# Varying a minibinder against an ABM domain protein

The target is an ABM domain-containing protein from Actinomycetes, and the sequence here may be one domain of it. The site spans several β-strands, with neighboring loops, parts of helices and the C-terminal tail.

Target sequence: MPFGVVQEMPGVSEAEYRQVEKHLGPDRPPGLLAHVAGPTTTGGWRIINVWADEAAFRTFQSERLVRAAGLAAQEDGFDPAKAAHFSSVSVDGAEMPF

Starting 90-residue minibinder: MKVRVAVWKLKEEDGNVYYVIVVKDRKTNEILAQAYVSEESLREEKPKLHFVEGWGVLEGLLSPSRRRKVRRLIRKAARVLKEELEELER

Modelled complex:
Amino acid sequence: MPFGVVQEMPGVSEAEYRQVEKHLGPDRPPGLLAHVAGPTTTGGWRIINVWADEAAFRTFQSERLVRAAGLAAQEDGFDPAKAAHFSSVSVDGAEMPF
Amino acid sequence: MKVRVAVWKLKEEDGNVYYVIVVKDRKTNEILAQAYVSEESLREEKPKLHFVEGWGVLEGLLSPSRRRKVRRLIRKAARVLKEELEELER
């Protein structure tokens, strides 16, 4: 069953998101079906991922994301004290007819 | 260029809904472009789509005309989703 995650980070900038992204590298994580991100209307950042299963997400989180975030936290312009809100979501997929 | 357009609908427990729209090459299954839009934004006159590159998304490698085409398809998918929402709420 696909596993969806929404991560909302009030006050986080695109630059801070890119600092973490830099340390994650270009290799697509195993099991990632979709990754989108963008600014919120309230001055923060939102990331939405769809994974093939929850285990793929947990592996990415423990093996890559924590390390990448830790490296970003050592850089200028990154505030590690900003909260992130994670929610798991129900996910439904469809193909458009065009 | 032959493509398919897929949509993931994600619903949080508090009722917030997001649509993730993905354009894939029909032969290779590679992701050519992707974006998301909130359901709240879809209800606005001019929905705000968030296009994202990276992690095996090939949009940056496309010619300008092909890039415009795939983004146009994402906007078309968003319009279809908007129309479906409006019909349900009628």
């Amino acid at each position: 069953m696909p596993f969806g995650v929404v991560q909302e980070m009030p006050g986080v900038s695109e630059a801070e998101y890119r600092q973490v992204e830099k340390h994650l590298g270009p290799d697509r994580p195993p099991g990632l079906l979709a990754h989108v991100a963008g600014p919120t209307t309230t001055g923060g950042w939102r990331i939405i991922n769809v994974w093939a299963d929850e285990a793929a997400f947990r592996t990415f989180q423990s093996e890559r994301l924590v390390r990448a975030a830790g490296l970003a936290a050592q850089e200028d312009g990154f505030d590690p004290a900003k909260a992130a809100h994670f929610s798991s979501v129900s996910v439904d997929g469809a193909e458009m007819p065009f | 260029m032959k493509v398919r357009v897929a949509v993931w609908k994600l619903k949080e427990e508090d009722g917030n809904v997001y649509y993730v729209i993905v354009v894939k090459d029909r032969k290779t299954n590679e992701i050519l472009a992707q974006a998301y839009v909130s359901e709240e934004s879809l209800r606005e006159e001019k929905p705000k789509l968030h296009f994202v590159e990276g992690w095996g998304v090939l949009e940056g490698l496309l010619s300008p005309s092909r890039r415009r085409k795939v983004r146009r398809l994402i906007r078309k998918a968003a319009r279809v989703l908007k129309e479906e929402l409006e019909e349900l709420e009628r």

All structures and binding effects here are model predictions, and experiments might show something different.

The binder's first strand pairs with the target's backbone from S90 to M96. Each mutant is made from the parent, meaning the best binder so far, and mutations always refer to the binder.

## 1. W8G/Y36V

Binder W8, in the first strand, lies against target P2, L33, V50, V91 and G93. Binder Y36, in the third, contacts target V36, A37 and I48 and hydrogen-bonds to R46. In what direction, if any, would W8G/Y36V move predicted binding?

Result: Steeply downward. No reliable bound arrangement emerges. Removing two aromatic rings probably costs much buried surface, though this mutant cannot apportion the loss.

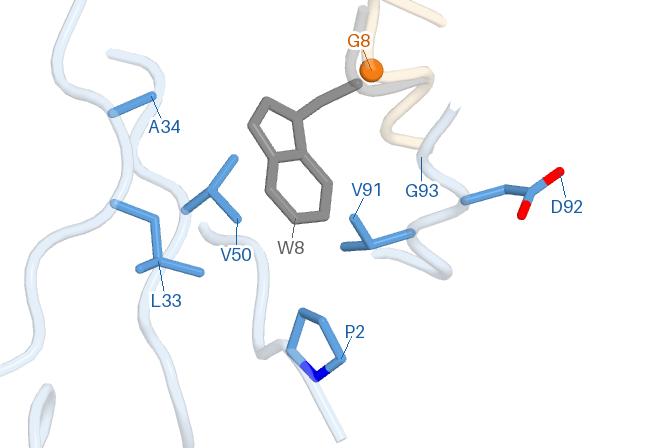
W8G is laid onto the parent's pose, with the old side chain gray, the new residue orange, and target residues including P2, L33, V50 and V91 blue. Dashes in these pictures mark polar contacts in a single prediction; some don't hold up in repeat predictions, and the text doesn't count them.

## 2. L10E

Binder L10, in the first strand, nestles among target G4, I48, V50, V89 and V91. How does predicted affinity change with L10E?

Result: It falls sharply, and the binder can no longer be placed with confidence. A likely cause is the cost of burying a carboxylate among nonpolar residues.

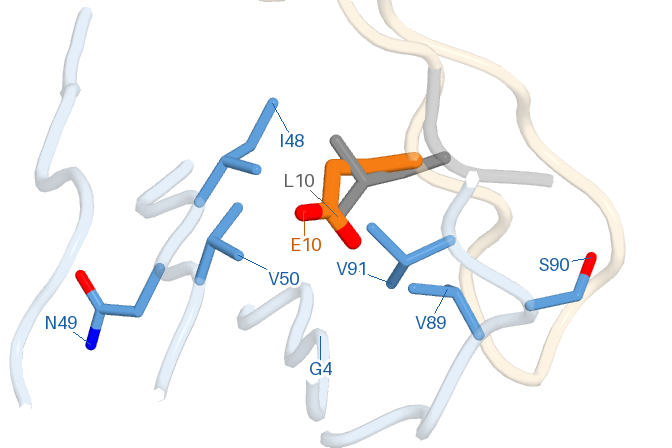
L10E is overlaid on the parent's pose near target G4, I48, V50, V89 and V91.

## 3. W8D/H50V

Binder W8 covers the patch around target L33 and V50, while binder H50, in a loop, grazes target A37, G38 and P39. Hypothetically, would W8D/H50V make binding worse or better?

Result: Far worse, by prediction, with no dependable structure for the complex. A short, charged aspartate seems ill suited to the nonpolar patch, but H50V may contribute too.

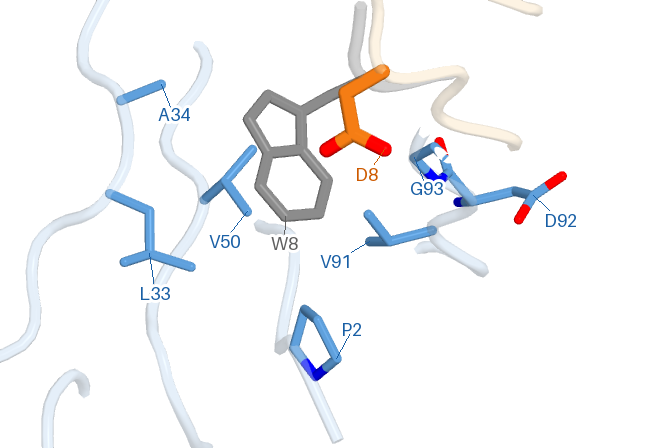
W8D is superimposed on the parent's pose beside target P2, L33, V50 and V91.

## 4. E12Q

Binder E12, in the first strand, touches target V6, S87 and V89 and hydrogen-bonds to S87. Is E12Q worth pursuing for binding?

Result: Not for binding, which is predicted to stay about the same, so the parent stands. Glutamine keeps the bond to target S87 and the contacts with V6 and V89, while binder Y18 gains a hydrogen bond to target E8. The negative charge appears dispensable.

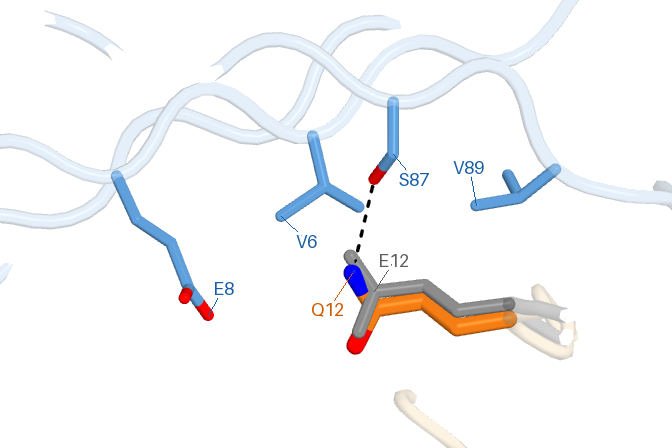
E12Q is shown with target V6, E8, S87 and V89.

## 5. V20L

Binder V20, in the second strand, rests on target V36 and I48. For binding, is V20L an upgrade or a downgrade?

Result: A large predicted downgrade. Leucine retains only target V36. Binder L10 loses target G4, binder Y18 loses target V6, and binder E12 loses its bond to target S87, although binder N29 gains a backbone hydrogen bond to target R28. The longer side chain may nudge the two sheets out of alignment.

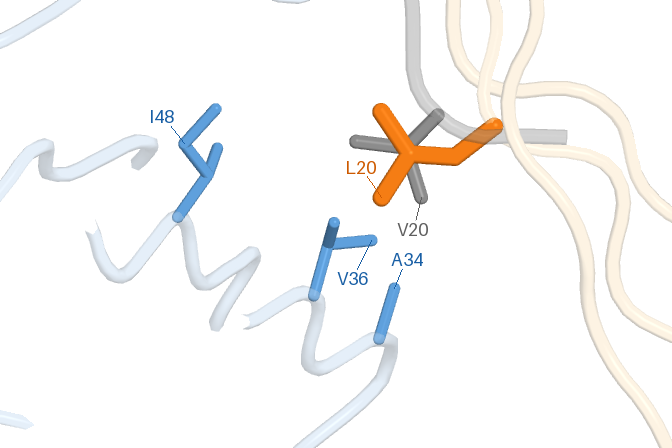
V20L is shown with target A34, V36 and I48.

## 6. W8V

The indole of binder W8 reaches target P2 and L33 as well as V50, V91 and G93. Is W8V tolerated without loss of affinity?

Result: No, predicted affinity is lost. Valine only skims target V50 and V91 through G93, and binder L10 loses target V91. Being hydrophobic is apparently not enough here without the breadth to cover the patch.

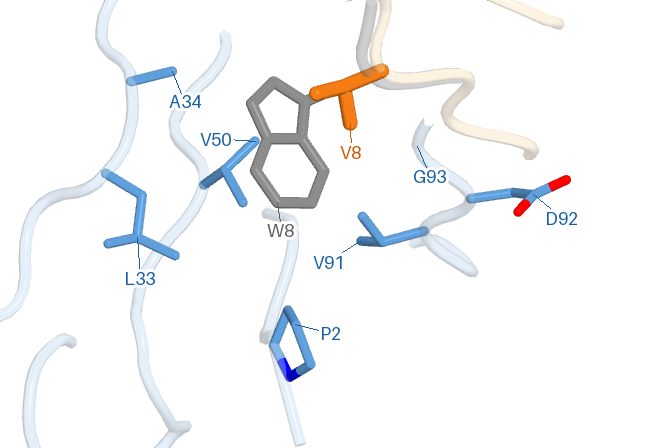
W8V appears beside target P2, L33, V50, V91 and G93.

## 7. W8Y/K9P

Binder W8 spans the patch from target P2 to V91, and its neighbor K9 shares a backbone hydrogen bond with target D92. Which way, if either, would W8Y/K9P move binding?

Result: Downward, in the prediction. Tyrosine keeps the tryptophan's partners except target P2. Proline, which has no amide hydrogen, loses the bond to target D92, and the backbone bond from binder K11 to target S90 also goes. Frayed strand pairing is a plausible cause, though the smaller ring may share the blame.

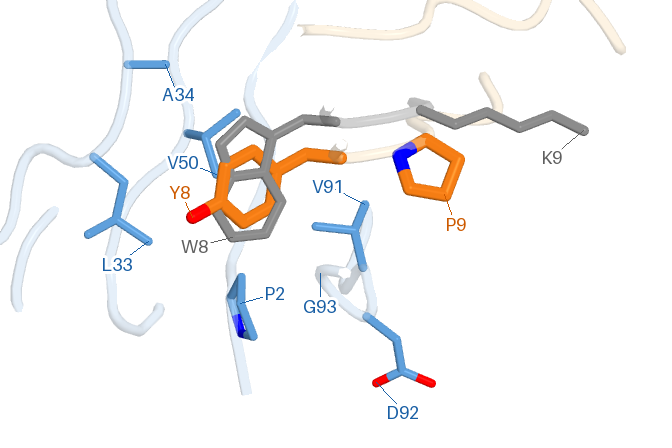
W8Y/K9P is shown with target P2, L33, V50, V91 and D92.

## 8. V22Y

Binder V22, in the second strand, makes only faint contact with target A34. What happens to predicted affinity with V22Y?

Result: It rises, and this mutant becomes the parent. The tyrosine has no lasting contact with the target, so the contacts do not explain the gain.

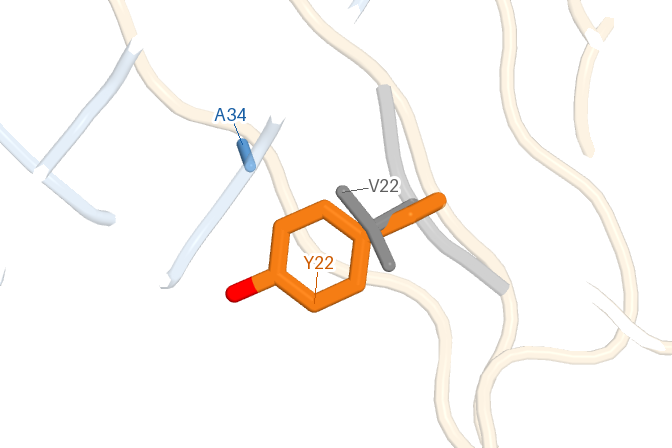
V22Y is shown with target A34.

## 9. E53G

Binder E53 sits in a loop and has no consistent partner on the target. Would E53G be expected to make binding worse or better?

Result: Better, by prediction, and E53G joins V22Y in the parent. Glycine brushes target E21, H35 and V36. Binder Y36 gains contact and a hydrogen bond with target R46, and binder V20 gains target I48, while binder V52 loses target V36. Glycine's small size or backbone freedom may let the loop settle closer.

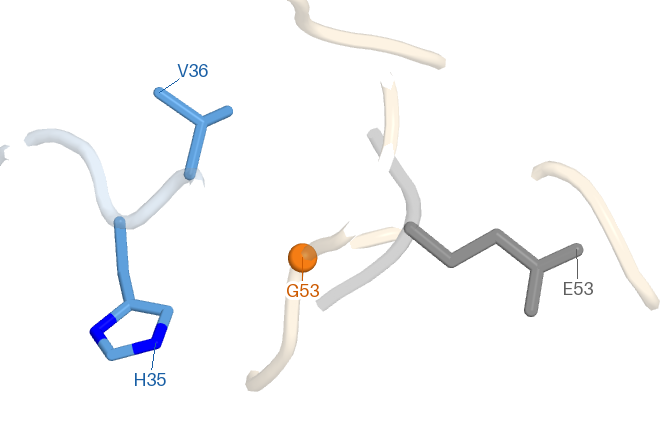
E53G appears next to target H35 and V36.

## 10. A6I

Binder A6, in the first strand, lightly touches target M96. Is the A6I mutant worth pursuing?

Result: No, it is predicted to bind far worse. Isoleucine meets target E95, and binder W8 and V52 gain target D92 and V36, respectively. However, binder Y36 lets go of target R46, and binder V20 of target I48. In this parent, the extra bulk may shift how the sheet sits.

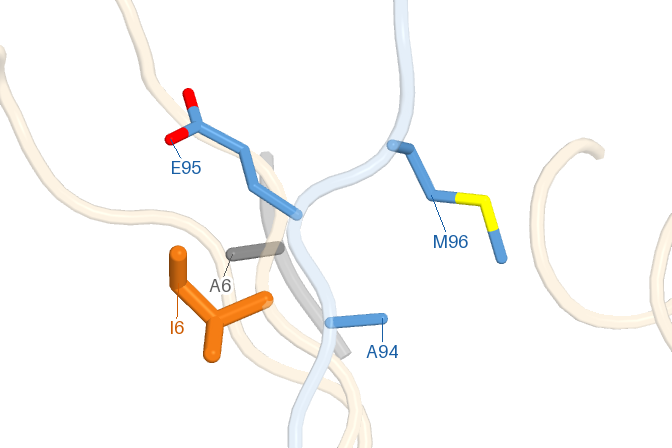
A6I is shown with target A94, E95 and M96.

## 11. V52I

Binder V52, in a loop, contacts target Y17, A37 and W45 and shares a backbone hydrogen bond with A37. Is V52I an upgrade or a downgrade for binding?

Result: Neither, as the prediction is a sideways move, and the parent is kept. Isoleucine preserves the backbone bond and the contacts with target A37 and W45, but loses Y17. Either β-branched side chain seems to serve.

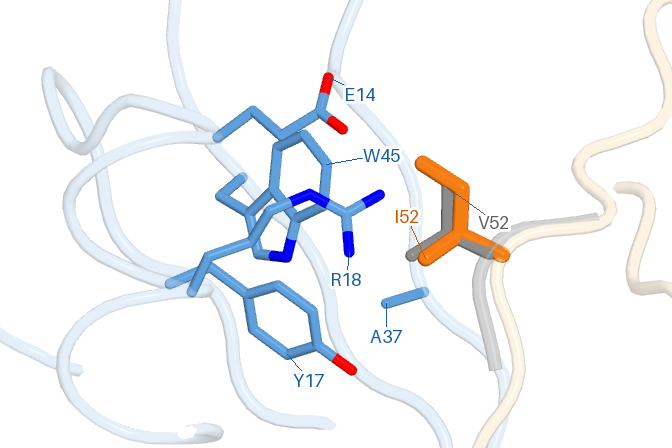
V52I is shown among target E14, Y17, R18, A37 and W45.

## 12. E84Y

Binder E84, in the third helix, makes no sustained contact with the target. Is E84Y tolerated without loss of affinity?

Result: Yes, with predicted affinity about unchanged, though it is not carried forward. Tyrosine finds no steady partner either, which suggests that this position lies outside the working interface.

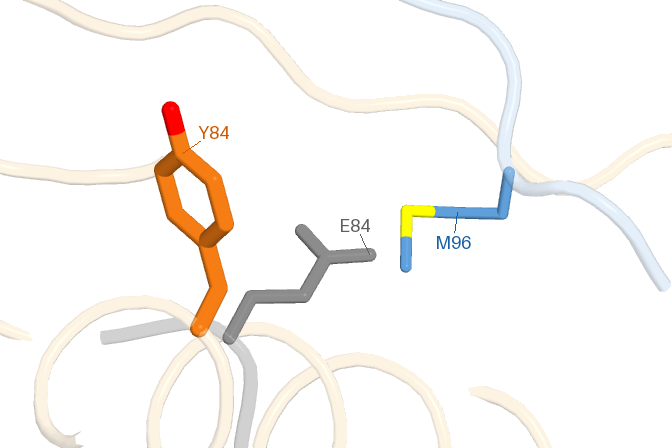
E84Y is shown with target M96.

## 13. A6I/Y22V

Binder A6 just reaches target M96, and binder Y22, on the next strand, has no stable target contact. In what direction, if any, would A6I/Y22V move predicted binding?

Result: Upward, and this becomes the parent, with E53G retained. Isoleucine lies against target E95, the restored valine grazes target L33 and A34, and binder Q34 gains packing against target H35.

Mutant 10 differs from this one only in having tyrosine at position 22, so the effect of A6I appears to depend on its company. Perhaps I6 and Y22 crowd each other within the binder. Y22V is not tested alone in this parent, so the gain belongs to the pair.

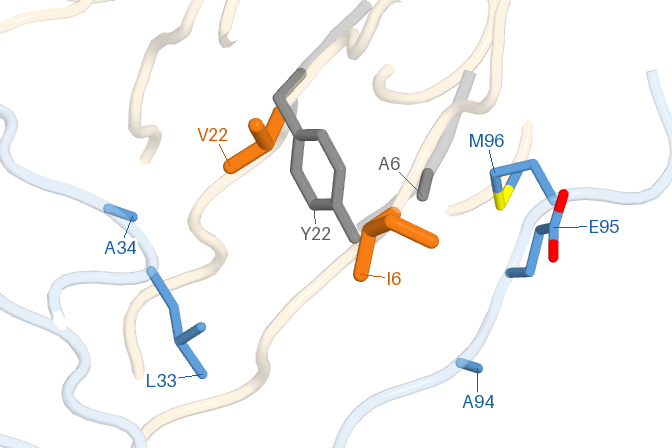
A6I/Y22V is shown with target L33, A34, A94, E95 and M96.

## 14. Y36V

Binder Y36 stretches across target V36, A37, R46 and I48, hydrogen-bonding to R46. How does predicted affinity respond to Y36V?

Result: It falls a long way. Valine reaches only target V36. Binder V52 picks up that same residue, but binder V20, Q34 and H50 lose packing against target I48, H35 and G38, respectively. The tyrosine's reach and hydroxyl probably anchor this region.

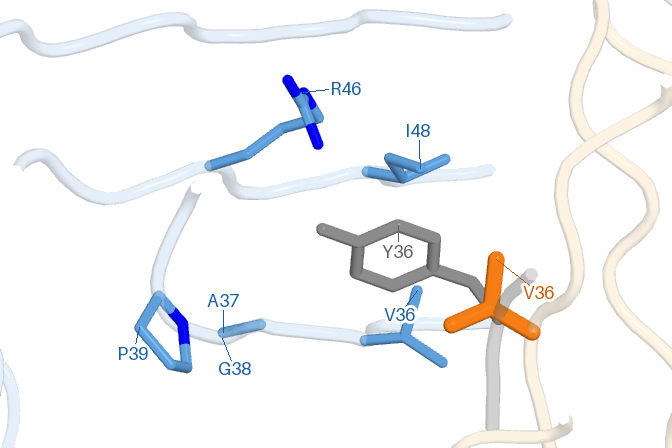
Y36V appears with target V36, A37, G38, P39, R46 and I48.

## 15. G53S

Binder G53 makes glancing contact with target Y17, E21, H35 and V36. Hypothetically, would G53S make this a worse binder or a better one?

Result: Much worse, as modelled. Serine has no persistent target contact, and binder Q34 loses its packing against target H35, though binder W55 gains a backbone hydrogen bond to target R28. Since both glutamate and neutral serine trail glycine, the loop probably needs glycine's compactness or flexibility, beyond the mere absence of charge.

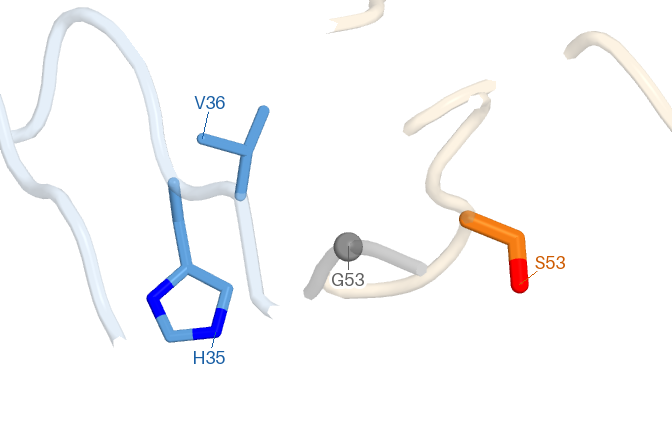
G53S is shown beside target H35 and V36.

## 16. V52I/G60S

In this parent, binder V52 touches target Y17 and A37 and bonds to the A37 backbone. Binder G60, in the second helix, has no regular target partner. Is V52I/G60S worth pursuing?

Result: Not for binding, which is computed to be about the same, so the parent stays. Isoleucine keeps those interactions and adds target W45, while binder Q34 loses packing against target H35. Serine finds no steady contact. This fits the tolerance seen for V52I alone.

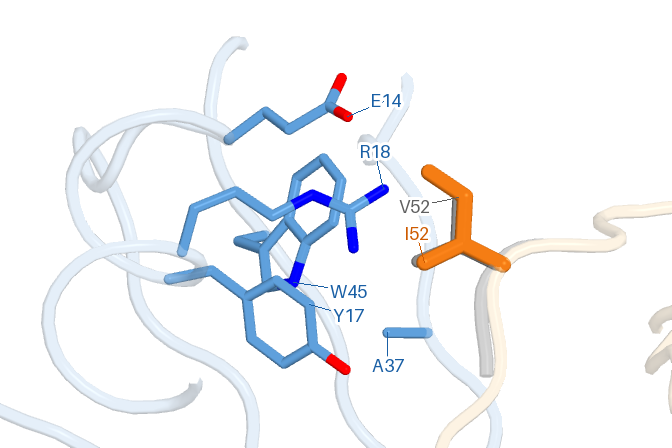
V52I is drawn with target E14, Y17, R18, A37 and W45.

## 17. Y18T/Q34M

Binder Y18, in the second strand, contacts target V6 and I48 and hydrogen-bonds to R46. Binder Q34, in the third, touches target H35 and V36 and hydrogen-bonds to the H35 backbone. For binding, is Y18T/Q34M an upgrade or a downgrade?

Result: A severe predicted downgrade. Threonine scarcely reaches target I48, methionine rests on target A34 and H35, and both hydrogen bonds vanish. Among other shifts, binder E12 trades its bond to target S87 for a salt bridge with target R46. Lost aromatic packing and hydrogen bonding probably matter, but the two mutations cannot be separated.

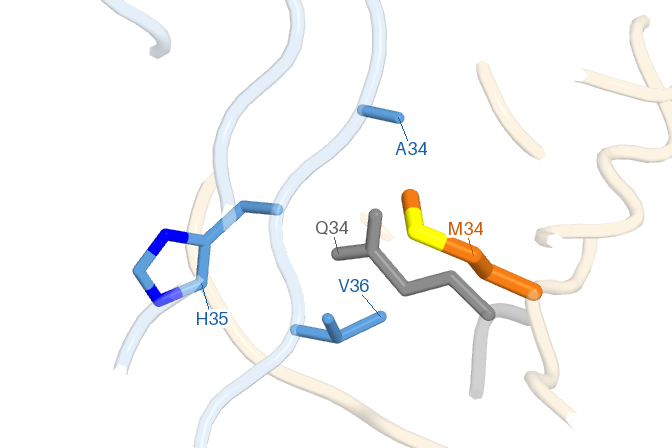
Q34M is shown with target A34, H35 and V36.

## What does this target want from a binder?

The best design is mutant 13, which carries A6I/E53G relative to the start and is predicted to bind far better, with a confidently modelled interface.

Final sequence: MKVRVIVWKLKEEDGNVYYVIVVKDRKTNEILAQAYVSEESLREEKPKLHFVGGWGVLEGLLSPSRRRKVRRLIRKAARVLKEELEELER

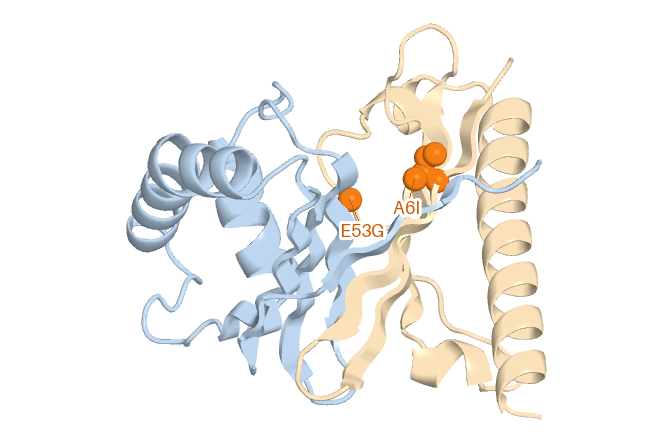
The final complex shows the target in pale blue and the binder in pale orange, with side chains that differ from the start as orange spheres.

The predictions favor a first strand whose V5, V7, K9 and K11 pair with the backbone of target M96, A94, D92 and S90. That strand does best with broad, aromatic W8 and nonpolar L10 over the hydrophobic surface around target V50. Binder position 12 can bond to target S87 as either glutamate or glutamine.

On the neighboring strands, they favor compact V20 against target V36 and I48, and Y36 reaching target R46. Binder Y18 and Q34 supply further hydrogen bonds, though they are tested only together. In the binder's loop, position 53 prefers glycine, while 52 accepts valine or isoleucine. Binder W55, among target L24, P29, L32 and F60, and the third helix, against target M96 and F98, also form part of the interface, but those contacts are never directly varied.

The predictions argue against charge in the hydrophobic patch, proline in the paired strand, shrinking the interface aromatics, or lengthening binder V20. They also disfavor combining binder I6 with Y22, a reminder that positions with little target contact can matter and are best judged together.